# Fitting a nanobody to a bacterial glutaredoxin

A phenylalanine on a loop of the target, a bacterial glutaredoxin, offered its aromatic ring to the starting nanobody. The structures and binding outcomes described here all came from computation, and none was measured.

Target sequence: MPRAILEETHIHAAIRDKVAQQHHDIVAEVSAAVERNAVVVVGMGMNPMCKKARKALDAAGQAHAYLEYGNYFNTWRRRNALKMWTGWATFPMVFVKGTLVGGAQELEALLASGAFKTLLK

Starting nanobody: DVQLVESGGGSVQAGGSLRLSCAASGKTDSDYVMGWFRQAPGKEREGVAAGYSGGDVTYYADSVKGRFTVSLDNAENTVYLQMNSLKPEDTALYYCAAVFIDYYDDKPRPEPFYWGQGTQVTVSS

In silico complex, binder last:
């Protein structure tokens, strides 16, 4: 079953542009990085799971781009735009060849199983 | 469960110093982030400074870098904010804030979960 998304016809016309443009610059920035890089980690400061994901990629010899947006004490509204876009509620968000694979736990499981290399191809 | 108790606010002339402290009570084996927000009249609450219990990672708002120092005492579950070279613009209600990190969930909260009652800092010119 696809993720539920409130259809535009159920958003009052007076606020549609505001909803569509809310922090879209951060979504565009991440989208561009995902297009340019085989592996992208999107994270936030002071989050140990973001560091864990990056260390797992480094241990596997896998180059990646890292985009960091604030921490627990700032920028939370901008980070919410990424959650609303992807449907992933936490950080990090790990992208492999344009596919969101999840956070640190999901990445580590893919690396341990060997399935990660398949996603790179 | 977890309670945050601030102290150290007060009035000082510009150029002066104050030291805020905030002690957390309650049980936790988790790593945490503790720090300070402030809210001046007519402005939104903003993050000021924070420290992480699991390493030497700190955060400072651009407006306080070089003047404020955050430190953690993990044995006492206490965060300190040393505020030097205070300016009238630093006048605000300062709130202690904390988030406790759950490694098993891989989904720590994106903003602080616990808040103190606040302590007033007033800087006169």
């Amino acid at each position: 079953m696809p993720r539920a998304i409130l259809e535009e016809t159920h958003i009052h016309a007076a606020i549609r542009d505001k909803v569509a443009q809310q922090h879209h610059d951060i979504v565009a920035e991440v989208s561009a990085a995902v297009e340019r890089n085989a592996v992208v980690v999107v994270g936030m400061g002071m989050n140990p799971m973001c560091k864990k994901a990056r260390k797992a990629l480094d241990a596997a010899g896998q180059a990646h781009a890292y985009l960091e947006y604030g921490n627990y004490f700032n920028t939370w509204r901008r980070r919410n735009a990424l959650k609303m876009w992807t449907g992933w509620a936490t950080f990090p968000m790990v992208f492999v060849k344009g596919t969101l694979v999840g956070g640190a736990q999901e990445l580590e499981a893919l690396l341990a199983s060997g399935a990660f290399k398949t996603l790179l191809k | 469960d977890v309670q945050l108790v601030e102290s150290g606010g007060g009035s000082v002339q510009a150029g002066g110093s104050l030291r805020l402290s905030c002690a957390a009570s309650g049980k936790t084996d988790s790593d945490y982030v503790m720090g300070w927000f402030r809210q001046a009249p007519g402005k939104e609450r903003e993050g000021v400074a924070a420290g992480y219990s699991g390493g030497d990672v700190t955060y400072y708002a651009d407006s306080v870098k070089g003047r404020f120092t955050v430190s953690l005492d993990n044995a006492e579950n206490t965060v300190y904010l040393q505020m030097n070279s205070l300016k009238p613009e630093d006048t605000a209600l300062y709130y202690c804030a904390a988030v406790f990190i759950d490694y098993y969930d891989d989904k720590p909260r994106p903003e602080p979960f616990y808040w103190g009652q606040g302590t007033q800092v007033t800087v006169s010119s």

Numbering runs sequentially along each chain and follows no antibody scheme. That phenylalanine, target F73, was surrounded by binder V33, F37, A50, Y59, A97 and P112. Target M46 met binder V33, A50 and V57, while the binder's CDR3 extended over target P48 and Y72. Each trial was compared with the best design up to that point, called the working design.

## Trial 1: P108G

The P108G variant was expected to bind far more weakly than the starting design. Binder P108, in CDR3, had rested against target Y72, and with glycine the complex could not be placed reliably. Losing proline's ring and its backbone restraint may have unsettled this arrangement of the loop. The mutation was dropped.

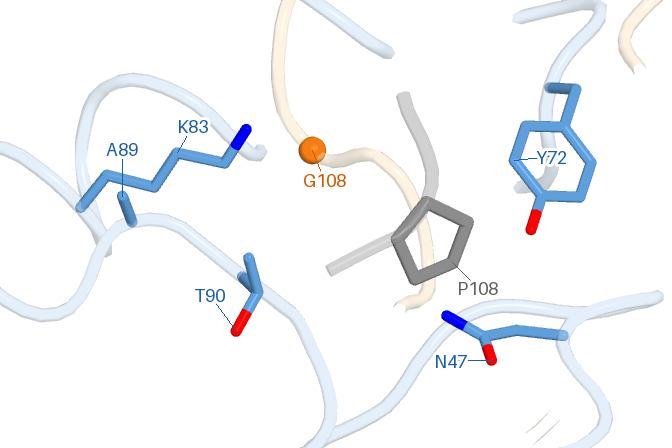
P108G laid onto the earlier pose near target N47, Y72, K83, A89 and T90, with the old side chain gray, the new one orange and target residues blue. Only one of the repeated predictions is pictured each time, with dashes for its possible hydrogen bonds; the discussion ignores those that don't recur across predictions.

## Trial 2: I101F

I101F was classed as enhancing predicted affinity. The CDR3 isoleucine had lain against target P48, and phenylalanine kept that contact while also reaching Y72. A flat aromatic ring suits both proline and tyrosine surfaces, which plausibly explained the gain. Elsewhere, binder Y52 met target M46, and binder D106 formed a salt bridge with target K52, although it also neared the like-charged E108. This variant became the working design.

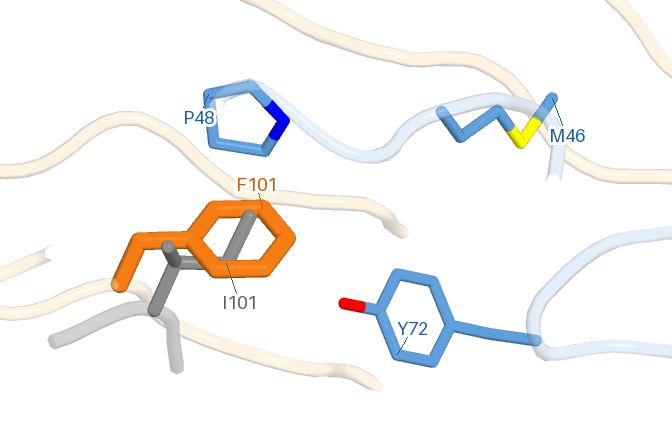
I101F with target M46, P48 and Y72.

## Trial 3: V57P, A97I and F101Y

The model said that V57P, A97I and F101Y together greatly weakened the interface. Binder V57 in CDR2 had contacted target M46, and in CDR3, A97 had contacted target F73 and F101 target P48 and Y72. No dependable pose emerged for the variant. Proline could have distorted CDR2, or isoleucine crowded the target's ring, but the causes could not be separated. All three were discarded.

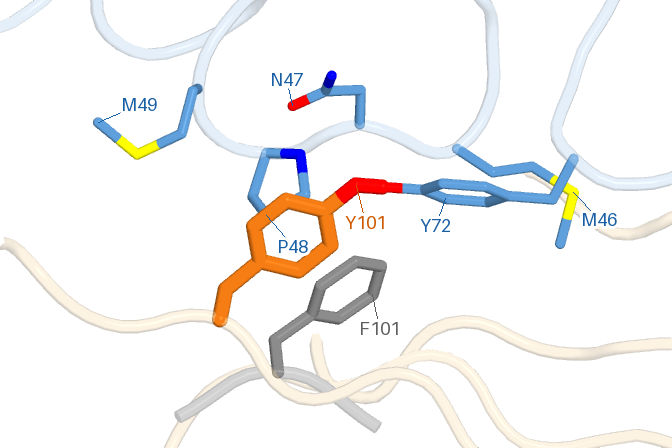
F101Y with target M46, N47, P48, M49 and Y72.

## Trial 4: G35E and D106N

The computed call for G35E with D106N was that binding fell steeply. Binder G35, in CDR1, had only grazed target F73. Binder D106, in CDR3, had lain against target M49 and Q105, paired with K52 and sat near E108. The variant had no trustworthy pose. A bulky carboxylate would be a poor neighbour for F73, and asparagine cannot form a salt bridge, so either mutation could have contributed. Neither was kept.

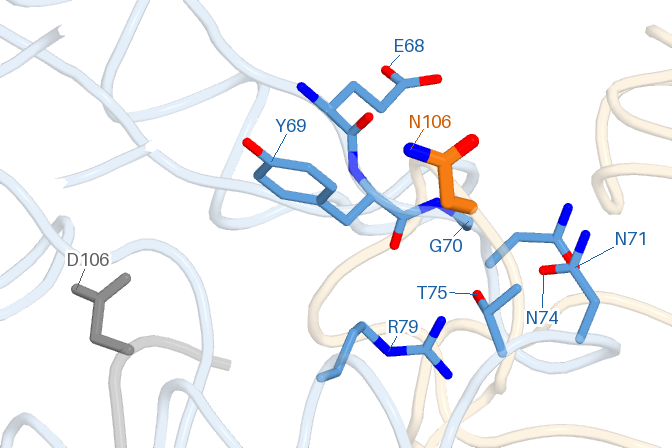
D106N laid onto the earlier pose, with target E68, Y69, G70, N71, N74, T75 and R79.

## Trial 5: F101L

On this prediction, F101L made binding much weaker. The ring spanning target P48 and Y72 was gone, and the model could no longer settle on a complex. Because isoleucine had been workable here, lost aromaticity could not be the whole explanation. Side-chain shape probably mattered too, and F101 stayed.

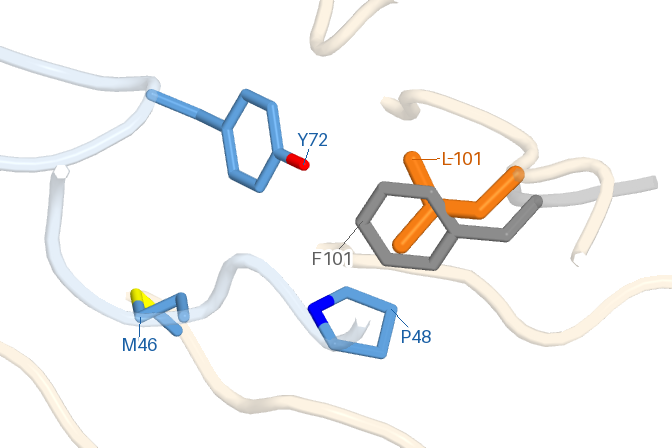
F101L with target M46, P48 and Y72.

## Trial 6: D31E and D105G

With D31E and D105G, predicted binding improved. Neither binder aspartate had held a lasting contact with the target. The longer E31 in CDR1 just brushed target P48, while G105 in CDR3 remained out of contact. The contacts did little to explain the gain, and neither mutation could be credited alone. Both entered the working design.

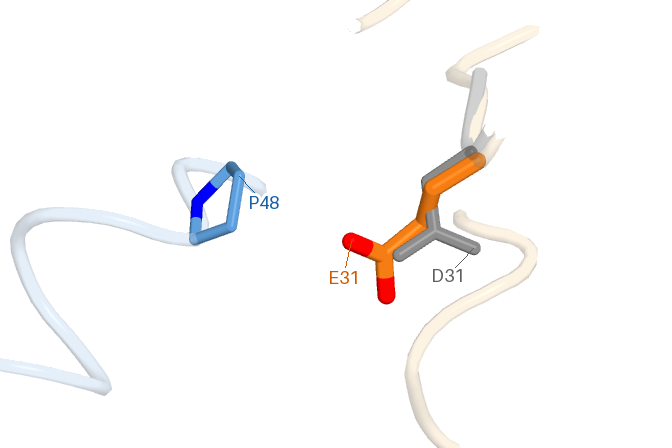
D31E with target P48.

## Trial 7: R109E

The R109E variant was expected to bind about as tightly as the working design. The CDR3 arginine had made no consistent contact, whereas glutamate lay against target M44 and R79 and formed salt bridges with R79 and K83. An acid suited this basic helix, but binder V33 lost target Y72 and binder P108 lost target M49. Those losses, or the cost of stripping water from the charges, may have cancelled the benefit. R109 was retained.

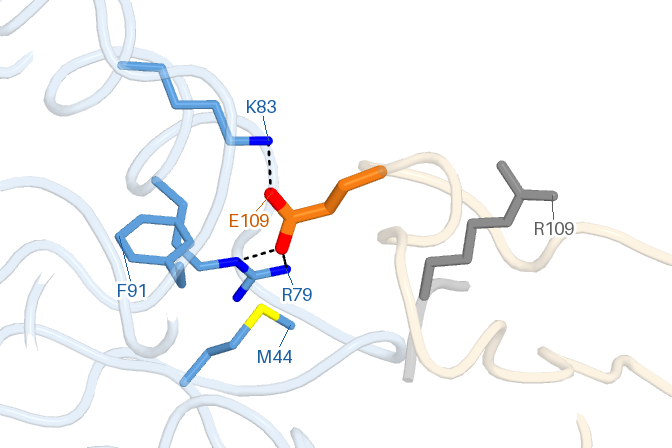
R109E with target M44, R79, K83 and F91, the old binder laid onto the new pose.

## Trial 8: E111G

E111G was classed as reducing predicted affinity. Neither glutamate nor glycine at this CDR3 position engaged the target consistently, so the contacts offered no explanation. An indirect effect on the loop was possible. The working design was unchanged.

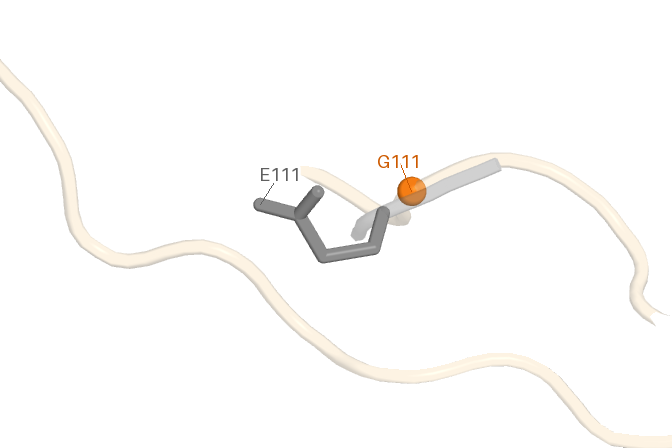
E111G, with no target residue close enough to be drawn.

## Trial 9: F101Y

The model said that F101Y by itself weakened the interface. Tyrosine preserved the contacts with target P48 and Y72 and added a hydrogen bond to Y72. That bond may not have repaid the cost of bringing a hydroxyl into a largely nonpolar patch. The decline was milder than in trial 3, suggesting that V57P or A97I had added harm there. Phenylalanine was kept.

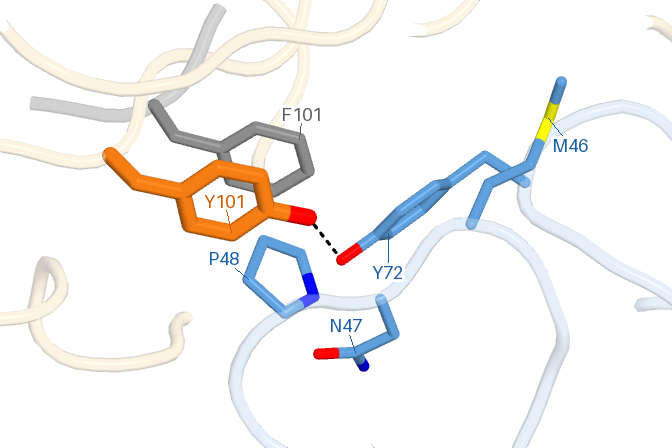
F101Y with target M46, N47, P48 and Y72.

## Trial 10: G55D, P110D and E111G

For G55D, P110D and E111G together, the computed call was that binding rose. None of these binder positions had a persistent contact in the working design. In a shifted pose, D110 in CDR3 lay against target W76 and R79, made a backbone hydrogen bond to W76, and formed salt bridges with R79 and K83. G111 grazed target Y72 and W76, and D55 in CDR2 grazed target K51. Binder P112 gained contact with target F73, while binder F113 left target Y72 and F73 and binder P108 left target M49.

The fit of aspartate to the basic helix was an attractive explanation, but P110D was not tested alone. Glycine at 111, unfavorable by itself, may have helped this altered loop turn. All three mutations were carried forward.

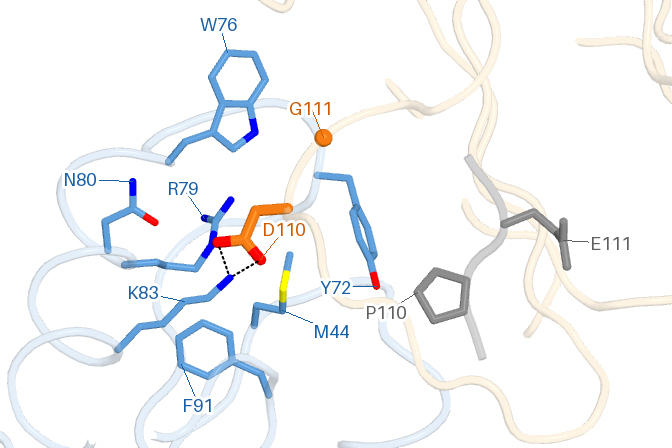
P110D and E111G with target M44, Y72, W76, R79, N80, K83 and F91, the old binder laid onto the new pose.

## Trial 11: D110W

On this prediction, D110W made binding far weaker. The pose moved, and tryptophan gave up aspartate's contacts with target W76, R79 and K83 to lie against P48 and Y72, hydrogen bonding to the latter. Binder F101 lost target Y72, and binder P112 lost target F73. New contacts from binder F101 and P108 to target M49, and from binder F113 to target Y72, did not compensate. The large ring apparently competed for a patch that F101 already served. D110 stayed.

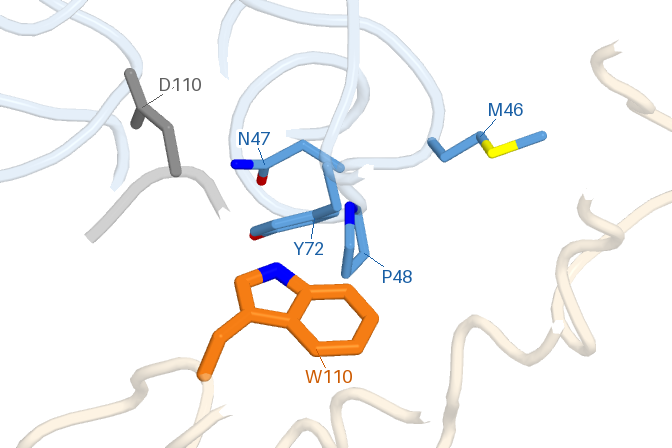
D110W with target M46, N47, P48 and Y72, the old binder laid onto the new pose.

## Trial 12: P108G

When P108G was made in this background, predicted binding held roughly steady. Proline now only skimmed target K83, A89 and T90, and glycine made a backbone hydrogen bond to K83. Unlike in trial 1, the proline had no firm contact with target Y72 to lose, which may explain the tolerance. With no clear gain, the mutation was not adopted.

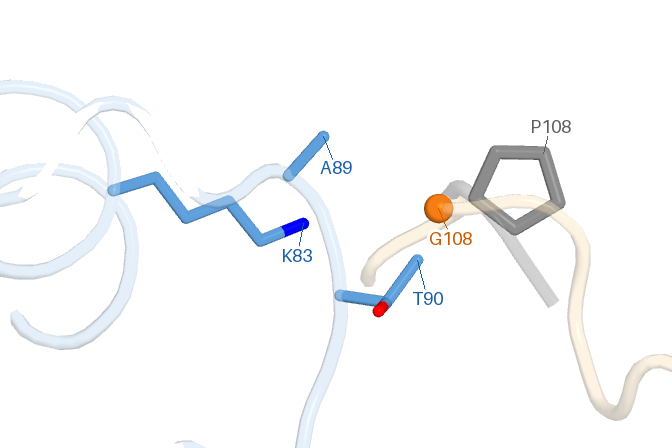
P108G with target K83, A89 and T90.

## Trial 13: P108R

The P108R variant was expected to bind about as well as the working design. Like proline, arginine made only glancing contact with target K83, A89 and T90. Position 108 now seemed peripheral enough to accept very different side chains. Proline remained.

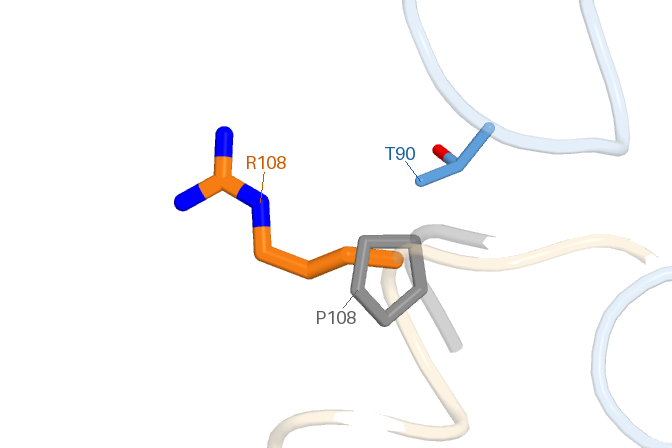
P108R with target T90.

## Trial 14: P112H

P112H was classed as lowering predicted affinity. The CDR3 proline had sat against target F73, but histidine found no stable contact, and binder F113 moved onto target Y72 and F73. Binder D110 lost its packing with target W76 and R79 and its salt bridge to R79. Proline probably both covered F73 and held this stretch of loop in shape, and it was retained.

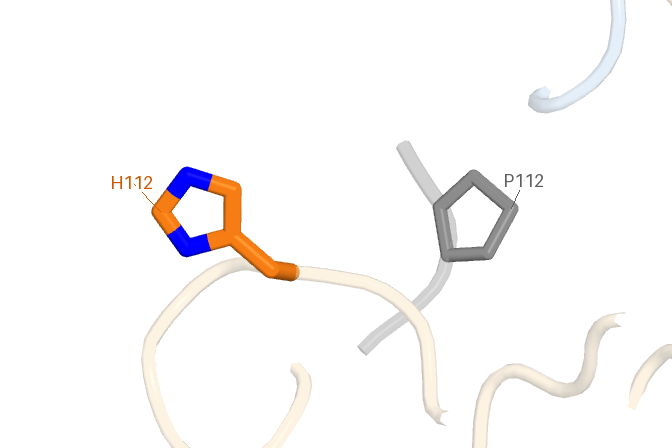
P112H, the old binder laid onto the new pose, with no target residue close enough to be drawn.

## Trial 15: A50L

The model said that A50L severely weakened the interface. The CDR2 alanine had fitted against target M46 and F73, and leucine yielded no credible pose. Although leucine is also nonpolar, the space probably had room for little more than a methyl group. The mutation was dropped.

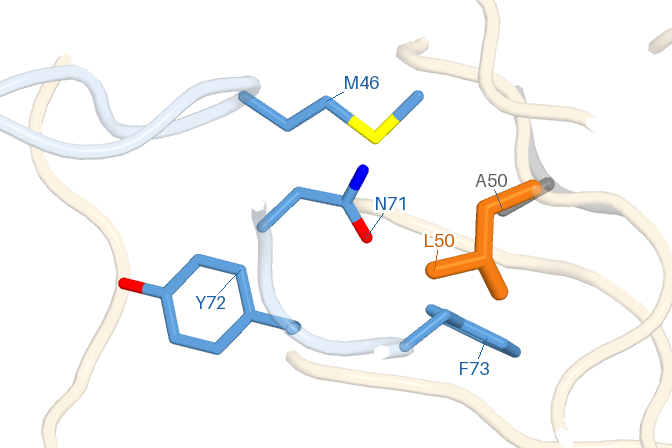
A50L laid onto the earlier pose, with target M46, N71, Y72 and F73.

## Trial 16: G35S

The computed call for G35S was a sharp fall in binding. Glycine had made only faint contact with target F73, yet even serine left the complex without a reliable arrangement. This suggested that glycine's value lay in leaving room for the target's ring, which would also fit the result with G35E in trial 4. G35 was kept.

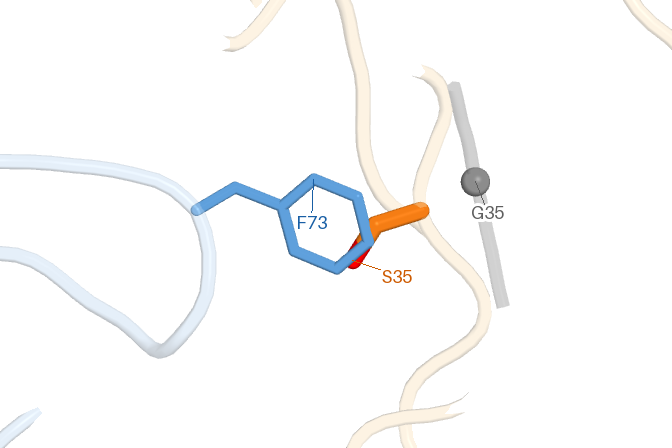
G35S laid onto the earlier pose, with target F73.

## Trial 17: M34F, A50G and P112M

On this prediction, M34F, A50G and P112M together made binding much weaker. In CDR1, F34 grazed target F73 as methionine had, and in CDR3, M112 kept proline's contact with that ring. G50 retained only a light touch on target M46 and F73. Binder A97 lost target F73, and binder D110 no longer lay snugly against target W76 and R79. The pocket may have loosened without alanine's methyl group or proline's rigidity, but no single mutation could be blamed. None was kept.

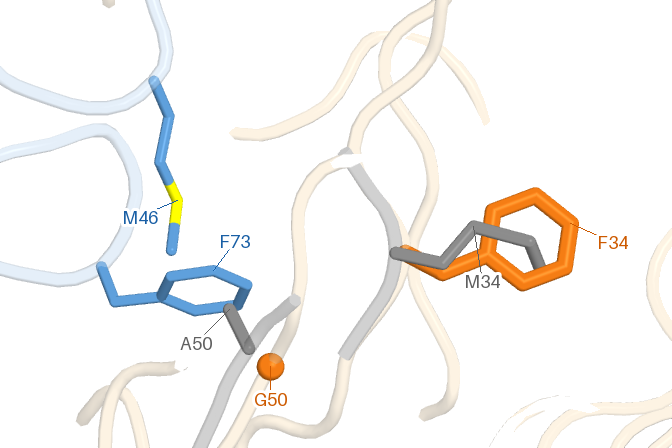
A50G and M34F with target M46 and F73.

## Trial 18: S30G and Y104D

With S30G and Y104D, predicted binding stayed about level. Position 30 in CDR1 had no regular contact before or after, and D104 in CDR3 gave up tyrosine's faint contacts with target M49 and Q105. Binder D106 gained a backbone hydrogen bond to target K52, binder K107 met target Q105, and binder P108 met target P48. These gains may have offset binder D110's loss of packing with target W76 and R79 and of its R79 salt bridge. The working design stood.

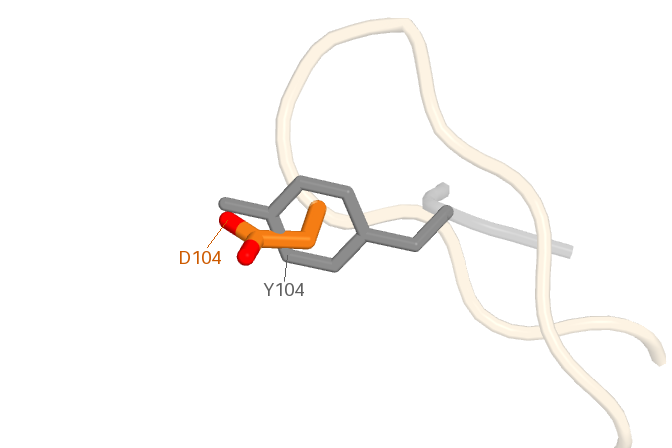
Y104D, the old binder laid onto the new pose, with no target residue close enough to be drawn.

## The final design

The best design overall came from trial 10 and carried D31E, G55D, I101F, D105G, P110D and E111G. It was predicted to bind far better than the start, with moderate confidence in the modelled interface.

Final nanobody: DVQLVESGGGSVQAGGSLRLSCAASGKTDSEYVMGWFRQAPGKEREGVAAGYSGDDVTYYADSVKGRFTVSLDNAENTVYLQMNSLKPEDTALYYCAAVFFDYYGDKPRDGPFYWGQGTQVTVSS

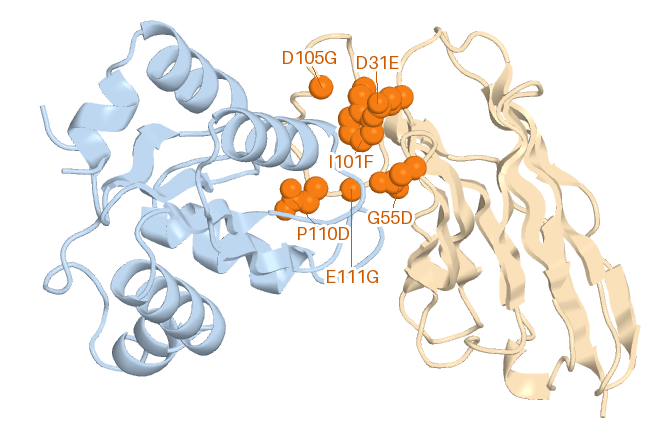
The whole final complex, with the target pale blue, the binder pale orange and side chains that differ from the start as orange spheres.

## What the predictions favor against this target

The predictions favored a close-fitting, mostly nonpolar pocket for target F73 and M46. Binder V33 and A50 contacted both, F37, Y59, A97 and P112 lined F73, and Y52 and V57 covered M46. Glycine at 35, alanine at 50 and proline at 112 were each preferred over a replacement tested alone.

Target P48 and Y72 were best served by phenylalanine at binder position 101, with binder V99 also against Y72. At the target helix bearing W76, R79 and K83, aspartate at binder position 110 was strongly preferred to tryptophan, in a loop that also carried G111. Position 108 was permissive only in the later designs.

The predictions argued against added bulk at binder positions 35 and 50, leucine or tyrosine at 101, tryptophan at 110 and histidine at 112. New salt bridges and hydrogen bonds did not by themselves ensure better predicted binding, so the fit around the target's aromatic loop appeared the first thing to protect.